Scientist: What surface does this antibody Fv cover on its target, a Clostridium endoglucanase or possibly one domain of it?

The target sequence is: MCIDVICAAFLHISHLDDFDISFLKEYLNIETNQIVENIITIMGASCRIQYRNIISNYLSSDNQNIVDAAEEALETLDFMVQQKER

The starting Fv is: VH: QVQLVQSGGGVVQPRRSLRLSCAASGFTFSSSTMHWVRQAPGKGLEWVAVIGYEGKRKYYADSVKGRFTVSRDNSKNTLYLQMNSLRAEDTSVYYCARAQRYFLSPFRPSYYFETWGQGTLVTVSS VL: QPVLTQPPSASGSPGQRVTISCSGSSSNSEGYYVNWYQQLPGTAPKLLIYSNSNRPSGVPDRFSGSKSGTSASLAISGLQSEDEAVYYCAASPDSRPYTFVFGGGTKLTVL

Modelled complex:
Amino acid sequence: MCIDVICAAFLHISHLDDFDISFLKEYLNIETNQIVENIITIMGASCRIQYRNIISNYLSSDNQNIVDAAEEALETLDFMVQQKER
Amino acid sequence: QVQLVQSGGGVVQPRRSLRLSCAASGFTFSSSTMHWVRQAPGKGLEWVAVIGYEGKRKYYADSVKGRFTVSRDNSKNTLYLQMNSLRAEDTSVYYCARAQRYFLSPFRPSYYFETWGQGTLVTVSS
Amino acid sequence: QPVLTQPPSASGSPGQRVTISCSGSSSNSEGYYVNWYQQLPGTAPKLLIYSNSNRPSGVPDRFSGSKSGTSASLAISGLQSEDEAVYYCAASPDSRPYTFVFGGGTKLTVL
């Protein structure tokens, strides 16, 4: 199954809590910039604080689209974690 | 206690520049998405710009794109709007606003403006 | 660029119910989440309704919001003299989800 198809499926799921997404880390170093953006977005929406450091590393990327996606994903992750801690 | 206090307005000639400031207190500024909204005299509200937490993600209304720059200094809890190449139609009260996020889905960010600054008048006259 | 259209004015007598419409173009019909702001003369806007129908704490329940398709409405029941203000709808377009568009505003006069 192509990783781009898997990412597209996750981007349409309204609730990620029941899915193991840890395997997506393996694709961050070997995929296109668009796939990296999608993985960062999925990690931000996961409500899983362990991905925060991975996302933060992309704030220093040379690709502005990846930087923008990383900043958005951090904002989403922090919001989602705060909502659950209520 | 949550407060946005604005400064830096005034009267300027066309094609000149002006920088607005918006000082924040009573909330964690470094984790807040910030916006600028303006209102020409006797007219409606017009959204101007947004800036993300780290100051990297920025978007502008088409009417100001290429002339205005939004920025922030998280160490000073201050939001800025640099307005270059000013035109008469830029005459407005400028508001800064904090975006409050609410949950709808993990991939659809949803915001409203609950905290607003007091407004700063900028008059561009020839 | 998406446009939100509001009537320029509305009026009602004390105690009556007034509705203010906000119509979007087809490009912002998927932005399900219309917010409403009240602006009293000489003041910054104040949030009345978010996410089409949600009322923040401190907003009286005589203010209500609804949305059907590309059209949203703000309803004010039990109209009071202090409701005389300009009312704006706002939405974030699906094509530019971190940006906003405001309607032109509706000036409400209380007779």

Colleague: It covers a mostly helical surface, with an acidic stretch around Glu71, Glu72 and Glu75 and a nonpolar patch including Leu11, Ala45, Phe79 and Met80. All structures and binding outcomes here are computed, not measured. Numbering is sequential along each chain; binder residues are labelled VH or VL, and unlabelled ones are the target's.

Scientist: What happens with leucine in place of VH Phe107, in CDR-H3?

Colleague: The phenylalanine rests against Leu11, Thr41 and Ala45. With leucine, predicted binding is reduced, so the starting design remains the incumbent, the best so far. No reliable pose emerges, but the smaller side chain may fill this patch less well in the starting context.

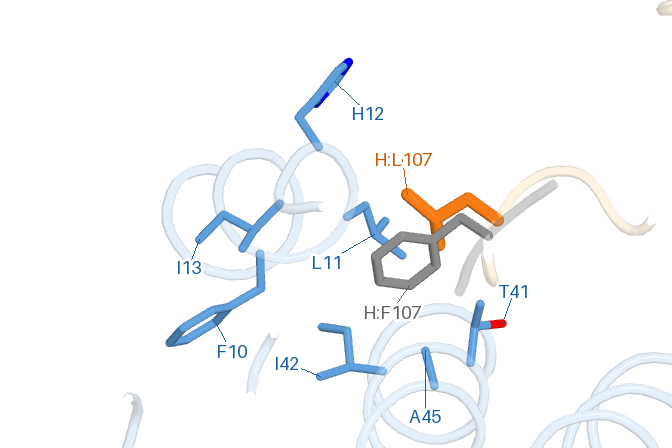
Leucine in place of VH Phe107 near Leu11, Thr41 and Ala45, with the old side chain gray, the new one orange and target residues blue. Only one of the repeated predictions is pictured each time, with dashes for its possible hydrogen bonds; the text follows the consensus of the predictions, so the two can differ.

Scientist: What about tyrosine in place of both VH Glu54 and VH Phe103, with lysine in place of VH Tyr111?

Colleague: In CDR-H2, VH Glu54 meets Glu71 through packing and a backbone hydrogen bond. In CDR-H3, VH Phe103 lies against Phe79 and Met80, while VH Tyr111 grazes Glu75. Predicted binding is improved, and this variant becomes the incumbent.

VH Tyr54 keeps the Glu71 contacts, hydrogen-bonds to Arg52 and rests against Leu59 and Leu74. VH Tyr103 adds packing and a hydrogen bond at Thr76, as VH Arg101 releases Thr76 and Phe79. VH Lys111 forms a salt bridge with Glu72. Removing an acid and adding a base probably suits this acidic surface, though no single mutation can take the credit.

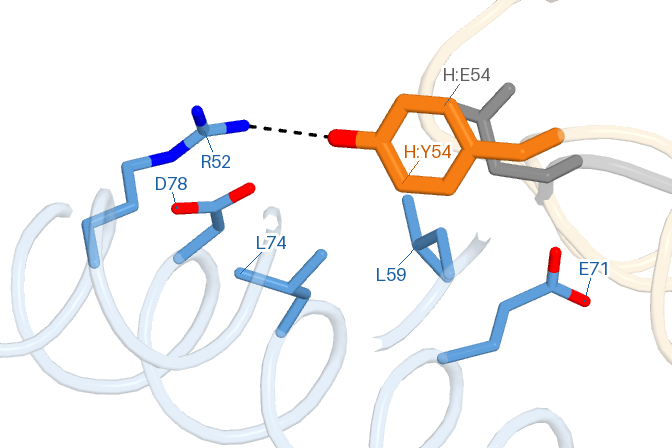
Tyrosine in place of VH Glu54, with Arg52, Leu59, Glu71 and Leu74.

Scientist: And tyrosine in place of VH Ser32?

Colleague: That CDR-H1 serine has no lasting contact with the target. The mutation reduces predicted binding and is dropped. The pose is uncertain, so contacts offer no explanation.

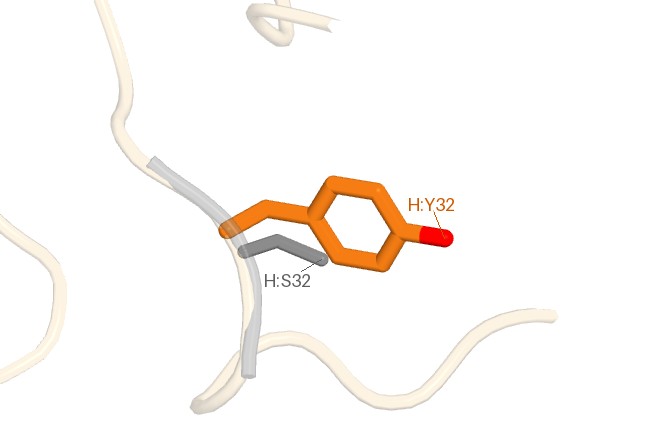
Tyrosine in place of VH Ser32, with no target residue close enough to draw.

Scientist: Suppose a variant has aspartate in place of VH Tyr53, lysine in place of VH Tyr103 and isoleucine in place of VH Phe107?

Colleague: VH Tyr53 lies against Glu75 and makes a backbone hydrogen bond to it. VH Tyr103 covers Thr76, Phe79 and Met80, and VH Phe107 covers Leu11, Thr41, Ile42 and Ala45. Predicted binding is greatly reduced, and the incumbent stays. There is no dependable pose, but an acid beside Glu75 and the loss of aromatic packing could both contribute.

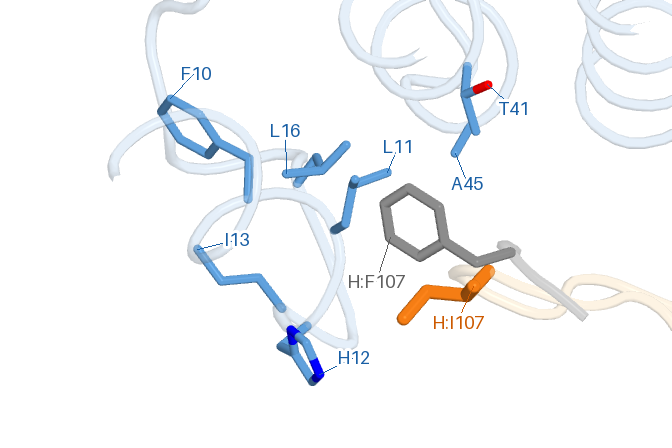
Isoleucine in place of VH Phe107, with Phe10, Leu11, Thr41 and Ala45.

Scientist: How does serine in place of VH Tyr103 fare?

Colleague: The tyrosine hydrogen-bonds to Thr76 and presses against it, Phe79 and Met80. This variant has reduced predicted binding, so tyrosine stays. Serine holds no steady contact, and VH Arg101 trades Glu75 for Thr76 and Phe79. Serine is probably too short to reach the surface that a ring covers.

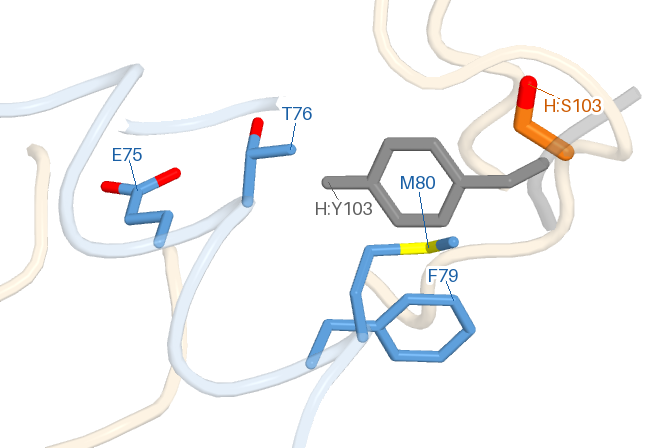
Serine in place of VH Tyr103, with Thr76, Phe79 and Met80.

Scientist: What does glutamine in place of VH Tyr53 do?

Colleague: That tyrosine has packing and a backbone hydrogen bond with Glu75. With glutamine, predicted binding is improved, giving a new incumbent. The packing remains and the hydrogen bond goes, so the contacts don't explain the gain. Perhaps a slimmer, neutral polar group fits better beside the glutamate.

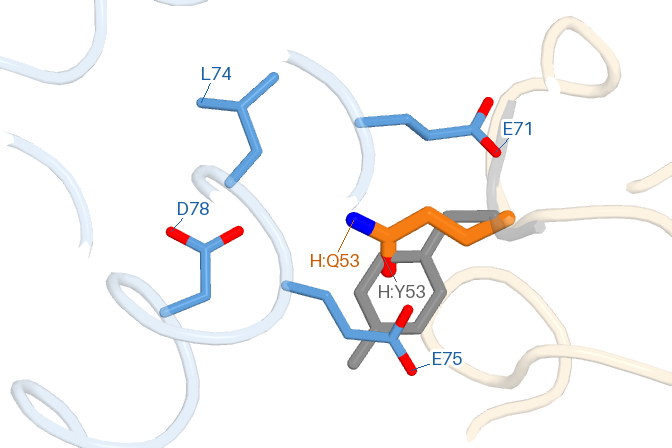
Glutamine in place of VH Tyr53, with Glu71, Leu74, Glu75 and Asp78.

Scientist: What about histidine in place of VH Pro106, serine in place of VH Phe107 and phenylalanine in place of VL Tyr98?

Colleague: VH Pro106 touches Ser14 and Ala45, and VH Phe107 sits among Phe10, Leu11, Thr41, Ile42 and Ala45. VL Tyr98, in CDR-L3, lies against Asp68 and Glu72. Together the mutations greatly reduce predicted binding, and none is kept. The variant has no trustworthy pose. Altered loop shape, lost nonpolar packing or the missing tyrosine hydroxyl could each matter.

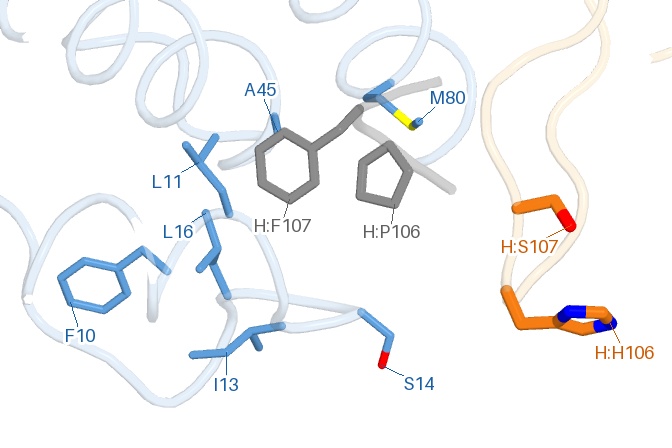
Histidine in place of VH Pro106 and serine in place of VH Phe107, overlaid on the earlier design's pose near Leu11, Ser14 and Ala45.

Scientist: And lysine in place of VH Arg101?

Colleague: This CDR-H3 arginine forms salt bridges with Glu72 and Glu75 and leans on the latter. Predicted binding is reduced, so arginine stays. Lysine makes the same contacts, which leaves the loss unexplained, though arginine's broad guanidinium group may offer better hydrogen-bond geometry.

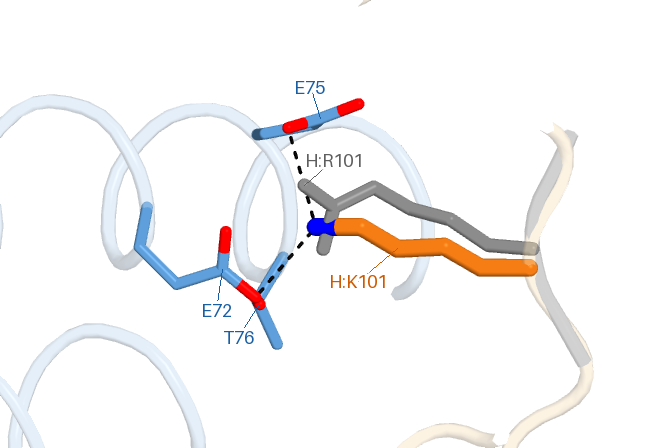
Lysine in place of VH Arg101, with Glu72, Glu75 and Thr76.

Scientist: What comes of glutamate in place of VH Tyr54 with phenylalanine in place of VH Arg57?

Colleague: VH Tyr54 contacts Arg52, Leu59, Glu71 and Leu74. In the same loop, VH Arg57 touches Asp68 and pairs with the charges of Glu71, Glu72 and Glu75. Here predicted binding is greatly reduced, and the incumbent stands. No clear pose results. Adding an acid while removing a base plausibly works against the acidic stretch, but the mutations' effects cannot be separated.

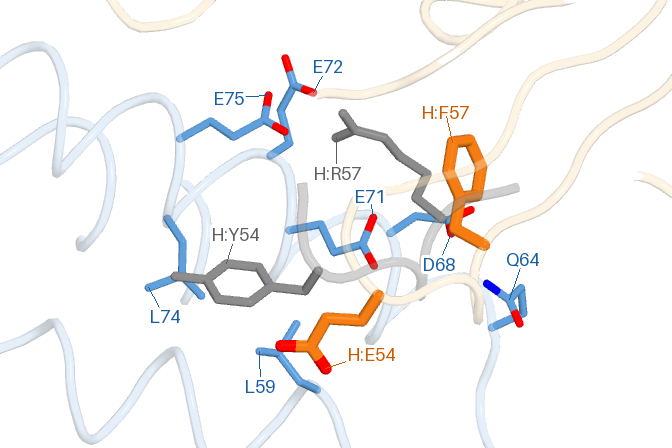
Phenylalanine in place of VH Arg57 and glutamate in place of VH Tyr54, with Leu59, Glu71, Glu72 and Glu75.

Scientist: How about asparagine in place of VL Ser53?

Colleague: This CDR-L2 serine makes no persistent target contact. Predicted binding is essentially unchanged, and serine is retained. Asparagine makes none either, which probably explains why the swap matters so little.

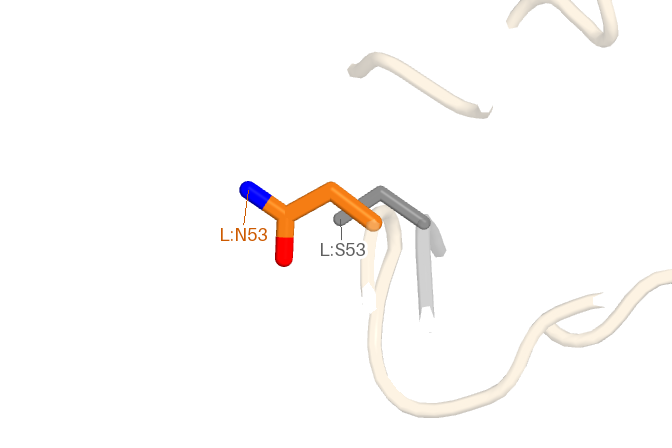
Asparagine in place of VL Ser53, with no target residue within drawing range.

Scientist: What happens with arginine in place of VH Tyr54?

Colleague: The tyrosine hydrogen-bonds to Arg52 and nestles against Leu59, Glu71 and Leu74. Arginine reduces predicted binding and is not carried forward. It gains a salt bridge with Asp78, but loses Leu59 and puts a positive charge near Arg52. Repulsion and lost packing probably outweigh the new bridge: even an acidic surface need not favor a base everywhere.

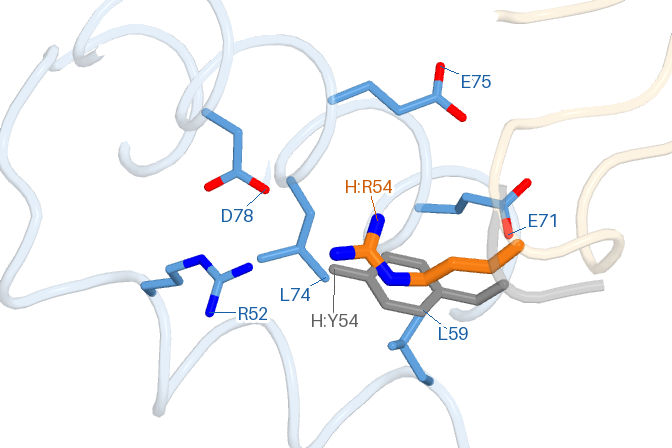
Arginine in place of VH Tyr54, with Arg52, Leu59, Leu74 and Asp78.

Scientist: And leucine in place of VH Pro109?

Colleague: The proline only brushes Glu72. Predicted binding is greatly reduced with leucine, so the incumbent holds. No reliable pose is found, and so faint a contact hardly explains the loss. Proline restricts the backbone, and may keep CDR-H3 in a shape that positions its neighbors.

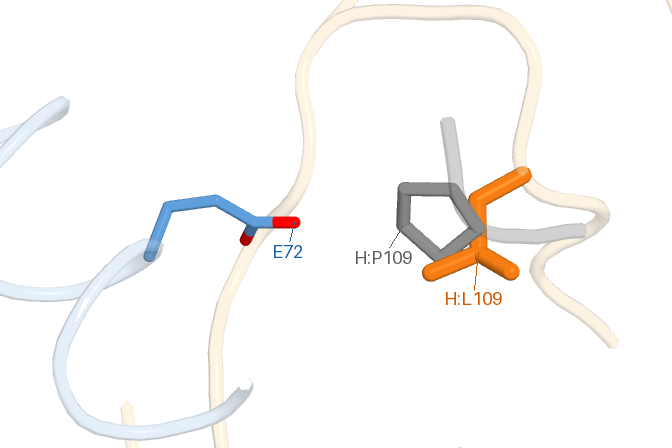
Leucine in place of VH Pro109, overlaid on the earlier design's pose near Glu72.

Scientist: What about serine in place of VH Gln53 together with leucine in place of VH Phe107?

Colleague: The glutamine rests on Glu75, and the phenylalanine on Phe10, Leu11, Thr41, Ile42 and Ala45. The pair improves predicted binding, and both mutations enter the incumbent.

VH Ser53 keeps the Glu75 packing and adds backbone and side-chain hydrogen bonds to it. VH Leu107 touches just Leu11 and Ala45, while VH Lys56 gains packing against Leu59 and Glu71. Since leucine alone reduces predicted binding in the starting design, the serine may compensate for it, or the intervening mutations may make it a better fit. No variant separates these possibilities.

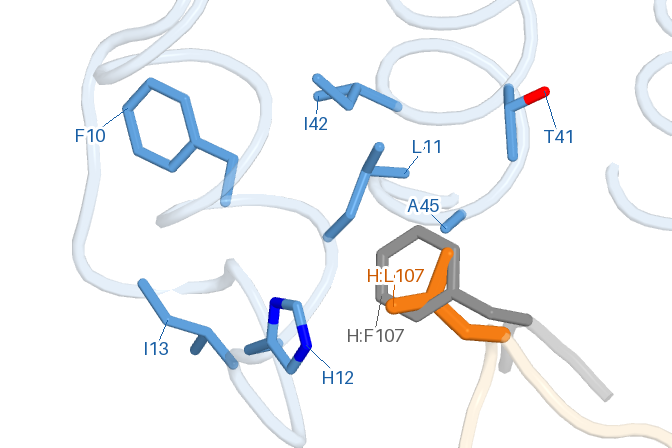
Leucine in place of VH Phe107, with Phe10, Leu11, His12 and Ala45.

Scientist: What does glycine in place of VL Pro93 do?

Colleague: That CDR-L3 proline has no steady hold on the target. The mutation leaves predicted binding about unchanged, and proline stays. Glycine gains no contact, and the loop apparently tolerates the added freedom.

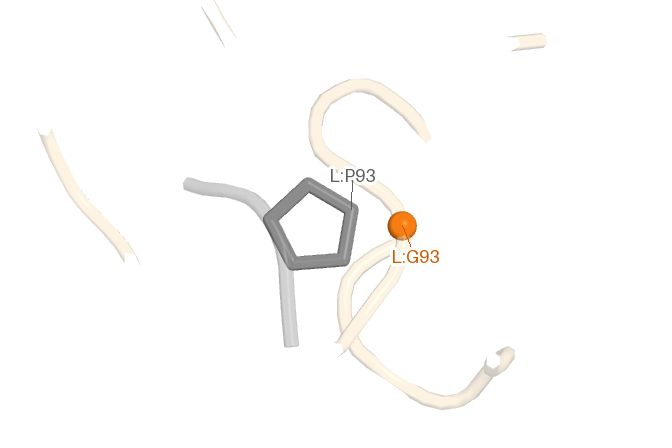
Glycine in place of VL Pro93, with no target residue near enough to show.

Scientist: And glycine in place of VL Pro97?

Colleague: This proline, in the same loop, also lacks a stable target contact. Predicted binding is improved, making this variant the incumbent. Glycine itself makes no lasting contact, but VH Arg101 gains Phe79 packing and a hydrogen bond to Thr76. VH Tyr103 loses its own bond to Thr76, and VH Leu107 leaves Ala45. A more flexible CDR-L3 may let CDR-H3 settle differently, though these exchanges don't establish the cause.

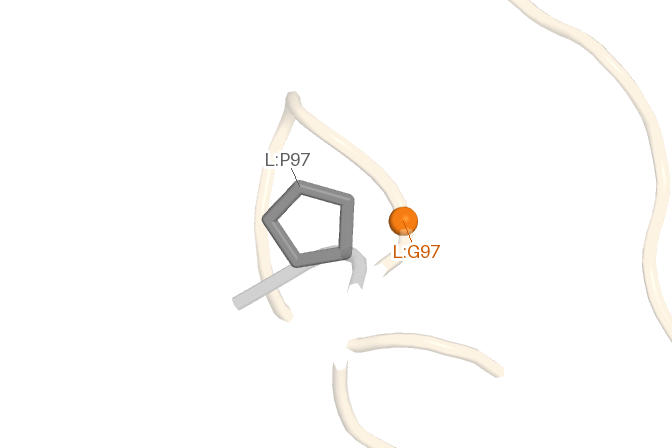
Glycine in place of VL Pro97, with no target residue close enough to appear.

Scientist: Which design is best overall?

Colleague: It is that incumbent: VH: QVQLVQSGGGVVQPRRSLRLSCAASGFTFSSSTMHWVRQAPGKGLEWVAVIGSYGKRKYYADSVKGRFTVSRDNSKNTLYLQMNSLRAEDTSVYYCARAQRYYLSPLRPSKYFETWGQGTLVTVSS VL: QPVLTQPPSASGSPGQRVTISCSGSSSNSEGYYVNWYQQLPGTAPKLLIYSNSNRPSGVPDRFSGSKSGTSASLAISGLQSEDEAVYYCAASPDSRGYTFVFGGGTKLTVL

It carries VH Ser53, VH Tyr54, VH Tyr103, VH Leu107, VH Lys111 and VL Gly97. Compared with the start, predicted binding is greatly improved, and the modelled interface is confident.

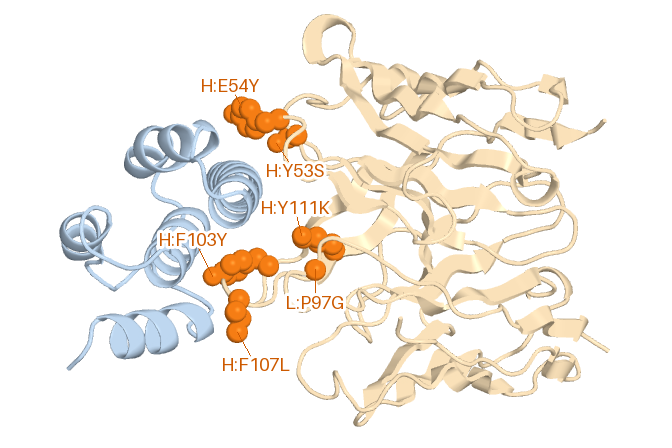
The whole final complex, with the target pale blue, the binder pale orange and side chains that differ from the start as orange spheres.

Scientist: So what does this target want from a binder?

Colleague: The predictions favor positive charges facing the acidic stretch. VH Arg57 pairs with Glu71, Glu72 and Glu75, VH Arg101 with Glu72 and Glu75, and VH Lys111 with Glu72. Neutral hydrogen-bond donors support them: VH Thr33 and VH Ser53 at Glu75, and VH Tyr59 at Asp68. At VH position 54, tyrosine is favored, probably because it can both bond to Arg52 and cover Leu59 and Leu74.

Over the nonpolar patch, they favor an aromatic ring at VH position 103, which ends up against Ser14, Ala45 and Met80, along with VH Pro106 and a hydrophobic VH residue 107 by Leu11. Whether leucine serves there seems to depend on its context. Backbone preferences are local, with proline favored at VH position 109 and glycine at VL position 97.

The predictions argue against arginine at VH position 54, lysine at VH position 101, serine at VH position 103 and tyrosine at VH position 32. Less certainly, because those mutations come in combinations, they also disfavor adding acids to CDR-H2 or stripping nonpolar side chains from CDR-H3.